Q: The target is glycine cleavage system H protein, a lipoyl carrier in glycine breakdown.

Its sequence: MSLPKDLLYTEEHEWVKADDGSYVIGITDFAQDQLGDIVFVELPEVGDTVTKGDSIGSIESVKTVSDFYAPVTGKVVAVNETLEDEPELINSNPYDTGWILKLEEVEEADVKALLSSDDYEKVLD

The starting design, a 64-residue minibinder: SSLKAQGMTLGELKEIFRRLGREMWAEWRRRSAGMSVLAAKRLKKRLIRDFMREIRELREARNA

Co-folded model of the target and the binder:
Amino acid sequence: MSLPKDLLYTEEHEWVKADDGSYVIGITDFAQDQLGDIVFVELPEVGDTVTKGDSIGSIESVKTVSDFYAPVTGKVVAVNETLEDEPELINSNPYDTGWILKLEEVEEADVKALLSSDDYEKVLD
Amino acid sequence: SSLKAQGMTLGELKEIFRRLGREMWAEWRRRSAGMSVLAAKRLKKRLIRDFMREIRELREARNA
């Protein structure tokens, strides 16, 4: 699956999409493929402030559990509640319906430090 | 028990985890009826914690 060019990325396989003053966060197709079948996502609370690099939740697959890290510092304004019933959306549609949370009041320096799709592709090599 | 889990395929474990998840949500809906919003939210968190502990134990037992 090709990487969306309009997203920013981390070395921990998170993606970030700017969306009119907010930032949508999820995991990449590579990450979901490495995890295998996802069965549950532990989500942060709306209203929480998260700091770049902190573990803010977890992703449970049949094979393993992985921490989900904050790619940027900000405030949680939404979580994808559909993942409570359909965590497999992360496997089937990681860049769209498989989004995990939205942040606002984000530290702009943290966004500038994110990887372009081209730079993230080099991480995957 | 751990011996029962050791022979399971990933497909079998997936089906167990999904069944446990459905059972957790059914229990939450049943028990939260008539609760305050705060009480229902607290129950939800407890049920999720217990569910996550159970699936992690089963995964570990399969790998043992």

What is the site like?

A: The binder's two helices face strands and loops where the target's hydrophobic Val39, Phe40 and Val62 lie among acidic residues. Every structure here, and every effect on binding, is computed rather than measured.

Q: Would swapping the starting design for p.Arg18Leu + p.Arg59Phe improve binding?

A: No, a large predicted setback, with no reliable pose. Binder Arg18 only grazes the target, but Arg59, on helix 2, forms a salt bridge with target Glu60 and hydrogen bonds to the Ser61 and Val62 backbone. Phenylalanine can do neither, which may explain the loss.

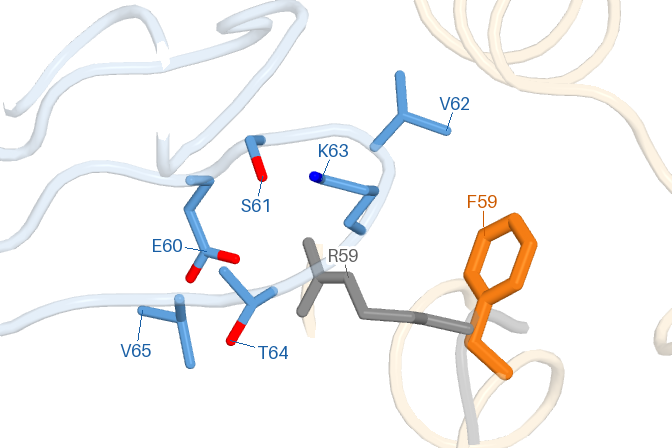
Substitution p.Arg59Phe, overlaid on the earlier pose near target Glu60 and Ser61, with the old side chain gray, the new orange and target residues blue. Throughout, dashed lines are the polar contacts of just the one model drawn; the discussion ignores those that don't recur across predictions.

Q: How does binding shift, if at all, with p.Lys41Arg?

A: It shifts upward in the prediction, making this the running best. On helix 2, lysine scarcely reaches target Glu45. Arginine's longer, forked side chain forms a salt bridge with it and a hydrogen bond to the target's Val46 backbone, probably anchoring this end.

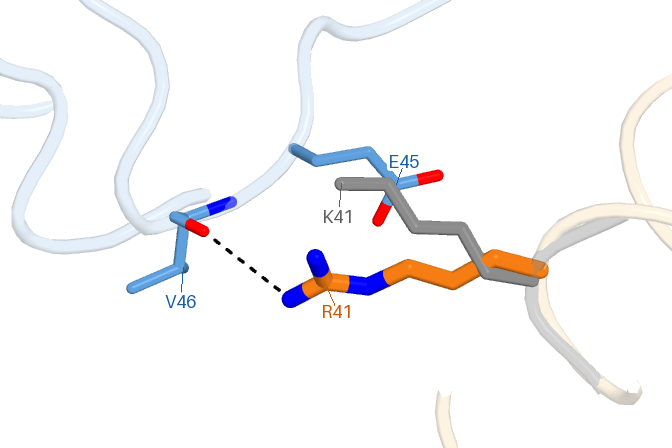
Substitution p.Lys41Arg near target Glu45 and Val46, with the old binder overlaid on the new pose.

Q: What's the verdict on p.Lys14Gln + p.Arg56Lys?

A: Unfavourable, with much weaker predicted binding. Binder Gln14 still touches target Asp37 and Val62 but lacks the charge for the Asp37 salt bridge. Binder Lys56 stays positive yet loses arginine's contacts with target Glu60 and Val65. Either substitution could be responsible.

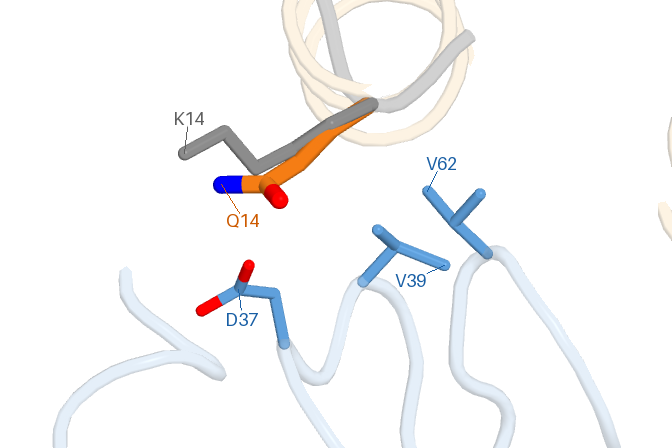
Substitution p.Lys14Gln beside target Asp37 and Val62.

Q: For p.Phe17Gln, which direction does binding take?

A: Sharply downward, as modelled, with no dependable pose. Binder Phe17, on helix 1, rests against target Val39 and Val62. In this sequence, a smaller polar amide apparently cannot replace that hydrophobic cover.

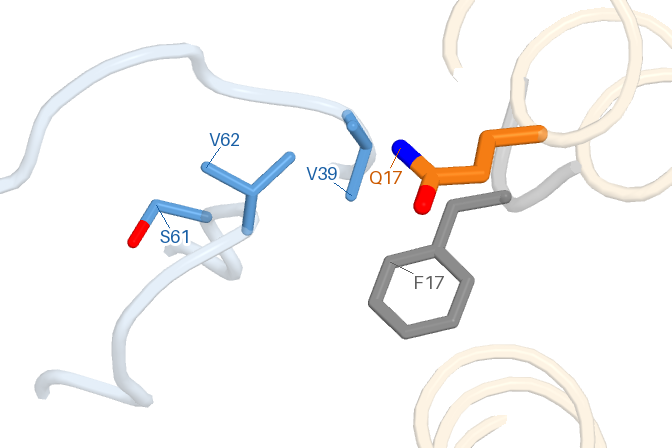
Substitution p.Phe17Gln beside target Val39 and Val62.

Q: Does p.Leu10Ala + p.Arg56Asn bind more tightly or more loosely than the running best?

A: Far more loosely, by prediction. Binder Leu10 lies against target Val62 and Lys63, whereas alanine only brushes Val62. Binder Asn56 gives up target Glu60 and Val65. Both replacements may simply be too short.

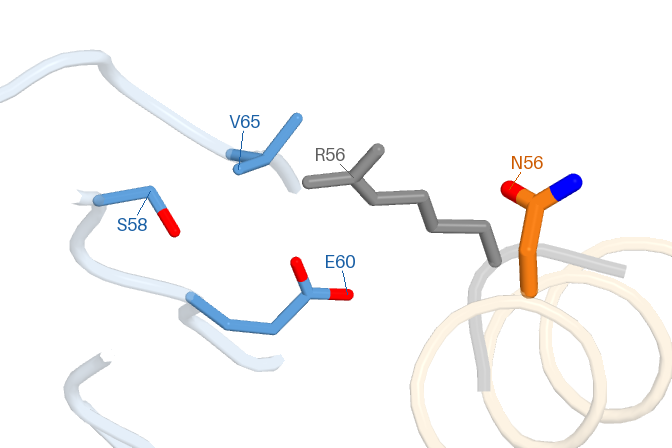
Substitution p.Arg56Asn near target Glu60 and Val65.

Q: Would p.Leu13Trp + p.Trp25Lys + p.Arg41Asn improve on the running best?

A: No, a large computed setback, leaving the binder's placement uncertain. Beforehand, binder Leu13 meets target Val62, binder Trp25 spans target Phe40 and Glu84, and binder Arg41 pairs with target Glu45. Added bulk, a lost ring and a lost salt bridge could each contribute.

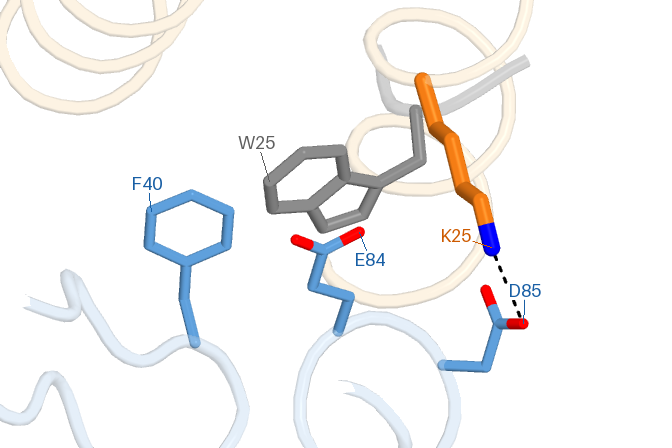
Substitution p.Trp25Lys near target Phe40 and Glu84.

Q: How does binding shift with p.Trp28Tyr + p.Phe51Pro + p.Arg56Lys?

A: Predicted binding shifts far downward, and no convincing pose emerges. Binder Trp28 has no lasting target contact, but Phe51 sits against target Phe40. Proline removes that ring and may distort helix 2, while the Arg56 substitution puts the bridge to target Glu60 at risk.

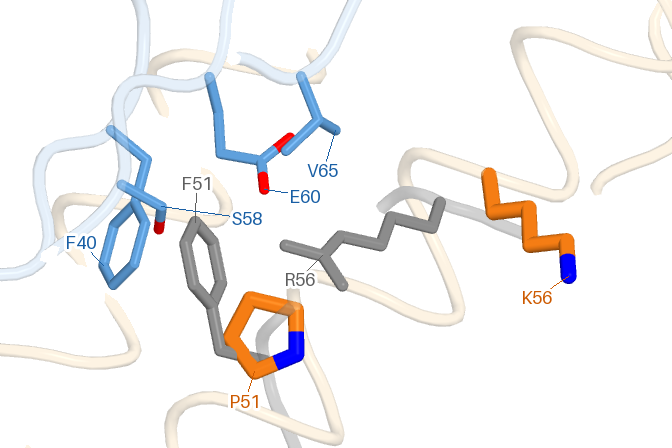
Substitutions p.Arg56Lys + p.Phe51Pro near target Phe40 and Glu60.

Q: What's the verdict on p.Ile48Phe + p.Ile55Leu?

A: Unfavourable: expected binding is much weaker. Binder Phe48 keeps target Phe40 and adds Glu42, and binder Leu55 keeps target Glu60, so local contacts explain little. Elsewhere, binder Arg41 switches its salt bridge from target Glu45 to target Asp48, suggesting that the altered shapes reseat helix 2.

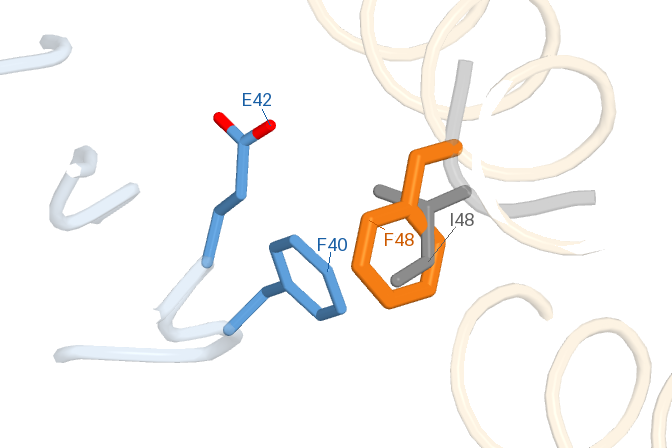
Substitution p.Ile48Phe beside target Phe40 and Glu42.

Q: Which way does binding go with p.Phe17Gln + p.Trp25Met?

A: Steeply downward in the prediction, without a trustworthy pose. Helix 1 loses the rings covering target Val39, Val62 and Phe40. Since p.Phe17Gln alone already does badly in this background, methionine's share is unclear.

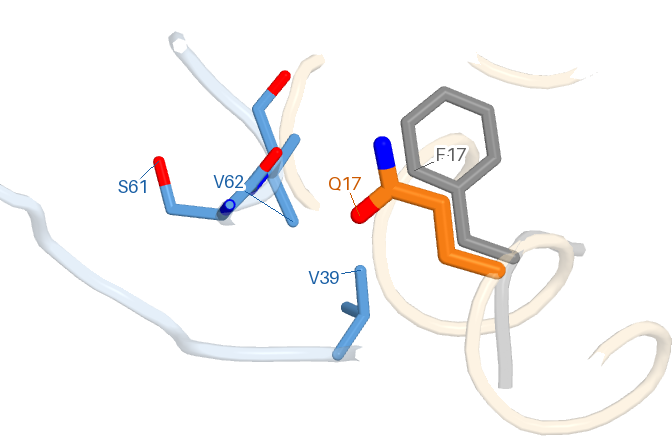
Substitution p.Phe17Gln, overlaid on the earlier pose near target Val39 and Val62.

Q: Does p.Glu12Gln + p.Lys14Ala + p.Phe51Val bind more tightly or more loosely?

A: More tightly, as modelled, and all three enter the running best. Binder Ala14 still touches target Asp37 and Val62 without the salt bridge, and binder Val51 retains target Phe40. Binder Arg22, Ile48 and Met52 gain contacts with target Asp85, Glu42 and Glu60, respectively. Smaller side chains may let the helices settle differently, and Gln12, though out of contact, removes a negative charge from a binder facing an acidic site. None can be credited individually.

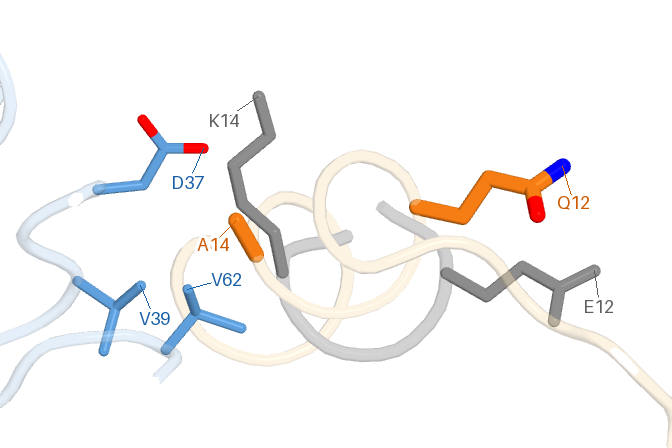
Substitutions p.Lys14Ala + p.Glu12Gln, with target Asp37 and Val62.

Q: Would swapping the running best for p.Phe17Gln + p.Arg62Tyr help?

A: Yes, a predicted improvement, and both carry forward. Binder Gln17 keeps target Val39 but loses Val62, while binder Ile55 gains target Phe40 and Glu60. Binder position 62 has no steady contact before or after. Glutamine's earlier setbacks suggest that context matters: the preceding three substitutions or the accompanying tyrosine may accommodate it.

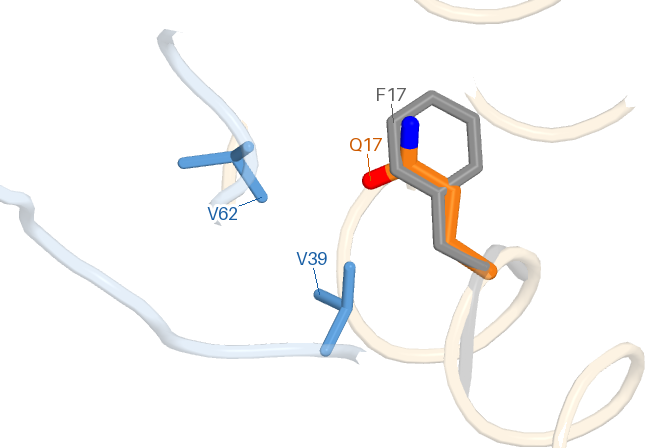
Substitution p.Phe17Gln with target Val39 and Val62.

Q: Does binding shift with p.Arg29Tyr?

A: It doesn't shift appreciably in the prediction, so the running best stands. Binder Arg29, on helix 1, forms salt bridges with target Glu84 and Asp85. Tyrosine instead leans on Glu84 and hydrogen bonds to it, which may compensate.

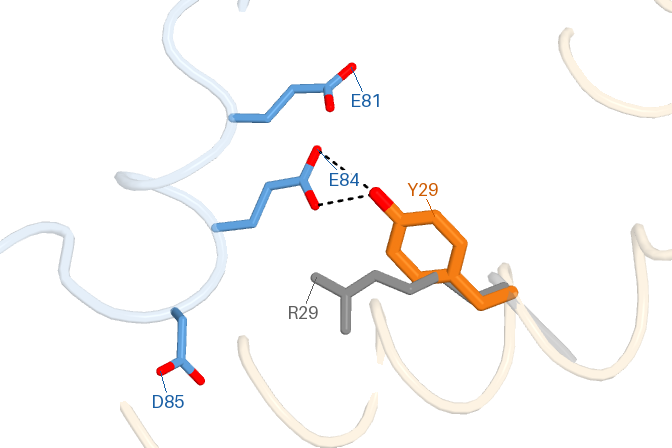
Substitution p.Arg29Tyr near target Glu84 and Asp85.

Q: What's the verdict on p.Arg22Glu + p.Arg29Glu + p.Arg59Lys?

A: Unfavourable, with far weaker computed binding and no settled pose. The glutamates replace arginines facing the target's Glu84 and Asp85 patch, probably turning attraction into repulsion. Lysine may also fail to reproduce binder Arg59's hydrogen bonds.

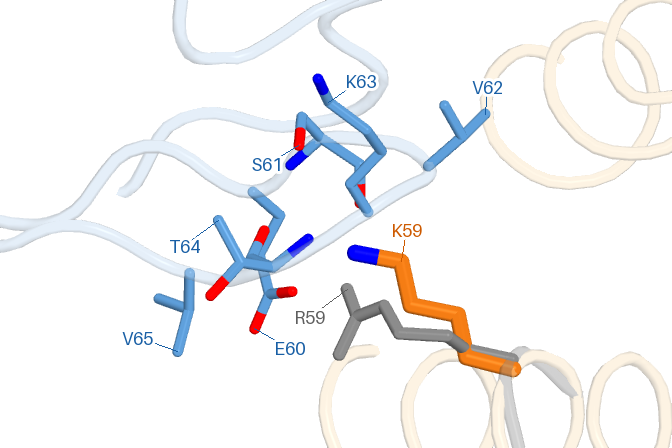
Substitution p.Arg59Lys, overlaid on the earlier pose near target Glu60, Ser61 and Val62.

Q: For p.Ile55Phe, what is the direction of any change?

A: No directional change is predicted, and isoleucine stays. The ring keeps target Phe40 and Glu60 but loses Val39, while neighbouring binder Met52 loses its packing. The larger side chain may make up for what it displaces.

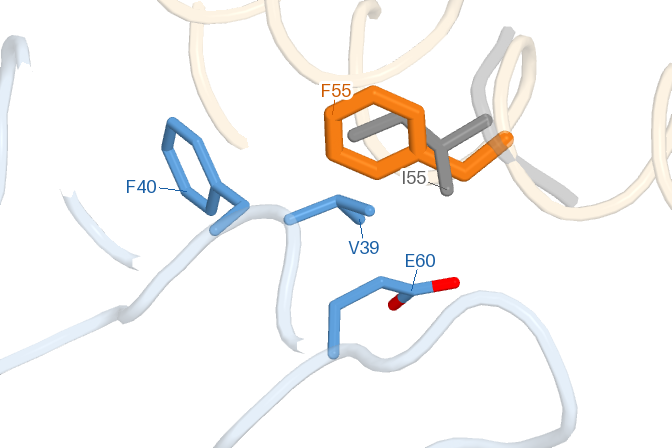
Substitution p.Ile55Phe beside target Val39, Phe40 and Glu60.

Q: Does p.Arg18Phe + p.Arg29Tyr bind more tightly or more loosely?

A: Much more loosely, by prediction, with no reliable placement. In the running best, binder Arg18 forms a salt bridge with target Glu88 and a hydrogen bond to the Ile38 backbone, both impossible for phenylalanine's ring. Because p.Arg29Tyr alone is neutral, losing Arg18 is the likelier cause, though the two may compound.

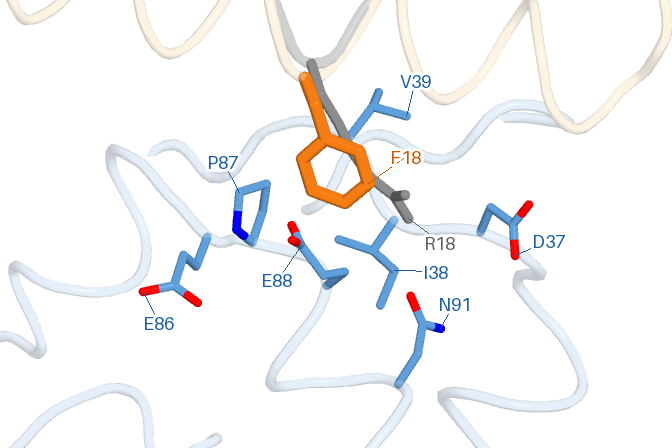
Substitution p.Arg18Phe, overlaid on the earlier pose near target Ile38 and Glu88.

Q: Would p.Ile48Arg improve on the running best?

A: No, it's a lateral change in predicted binding and isn't kept. Arginine preserves isoleucine's packing against target Phe40 and Glu42, adding a Glu42 salt bridge and a hydrogen bond to the target's Leu43 backbone. The cost of desolvating and ordering it may cancel those gains.

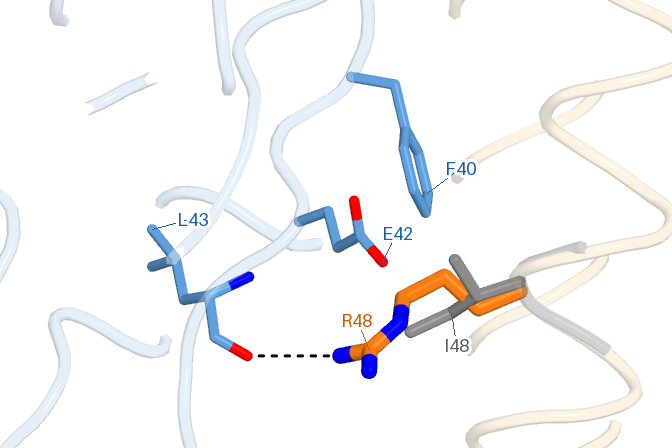
Substitution p.Ile48Arg beside target Phe40, Glu42 and Leu43.

Q: How does binding shift with p.Ile48Met?

A: It isn't expected to shift, and isoleucine remains. Methionine touches the same target residues, Phe40 and Glu42, so a flexible hydrophobic chain seems to serve equally well.

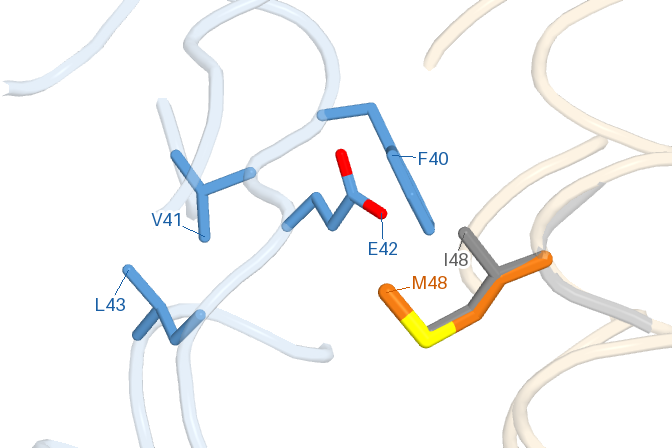
Substitution p.Ile48Met beside target Phe40 and Glu42.

Q: What's the verdict on p.Trp25Ile + p.Arg59Ala?

A: Unfavourable, with weaker predicted binding. Binder Ile25 keeps target Glu84 but no longer reaches Phe40. Binder Ala59 merely grazes target Val62, giving up the Glu60 salt bridge and backbone hydrogen bonds. Both losses plausibly matter, though new polar contacts from binder Lys44 and Arg56 may cushion them.

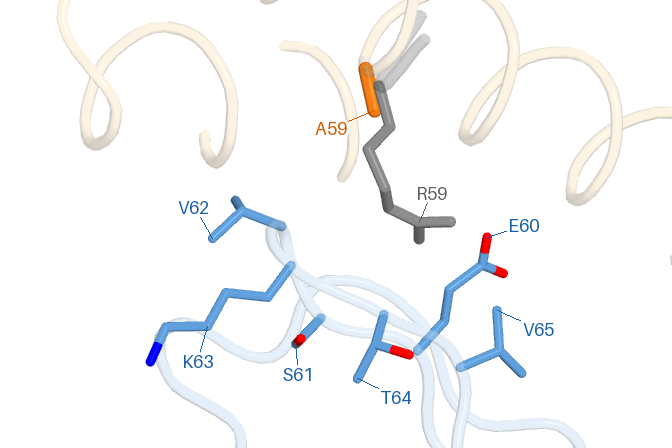
Substitution p.Arg59Ala near target Glu60, Ser61 and Val62.

Q: Which design is best overall?

A: The one carrying p.Glu12Gln + p.Lys14Ala + p.Phe17Gln + p.Lys41Arg + p.Phe51Val + p.Arg62Tyr. It is predicted to bind far better than the start, with a confidently modelled interface.

Its sequence: SSLKAQGMTLGQLAEIQRRLGREMWAEWRRRSAGMSVLAARRLKKRLIRDVMREIRELREAYNA

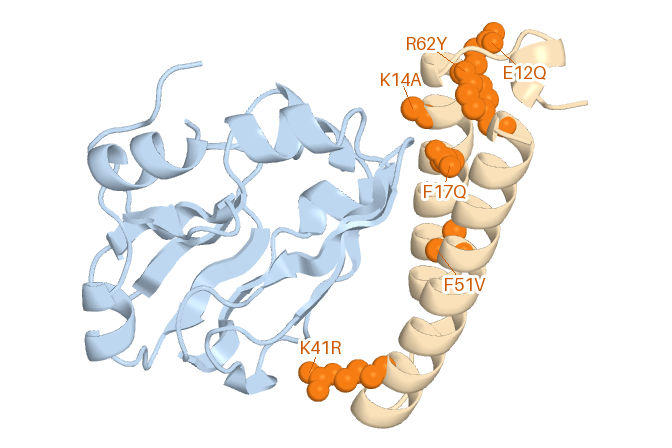
The final complex, with the target pale blue, the binder pale orange and side chains differing from the start as orange spheres.

Q: What does this target want from a binder?

A: The predictions favour a hydrophobic centre ringed by arginines. Binder Met24, Trp25, Ile48, Val51, Met52 and Ile55 surround target Phe40, while binder Leu10, Leu13 and Ala14 cover target Val62. Binder Arg18, Arg41 and Arg59 pair with target Glu88, Glu45 and Glu60, respectively, and also grip the target's backbone, although only Arg41's benefit is shown in isolation.

There is latitude on the binder for tyrosine at 29, methionine or arginine at 48, and phenylalanine at 55, while glutamine at 17 depends on the surrounding sequence. Judging from combined substitutions, the predictions disfavour acids facing target Glu84 and Asp85, proline within helix 2, phenylalanine at 48 together with leucine at 55, and replacing binder Trp25 or the arginines at 18, 41, 56 and 59.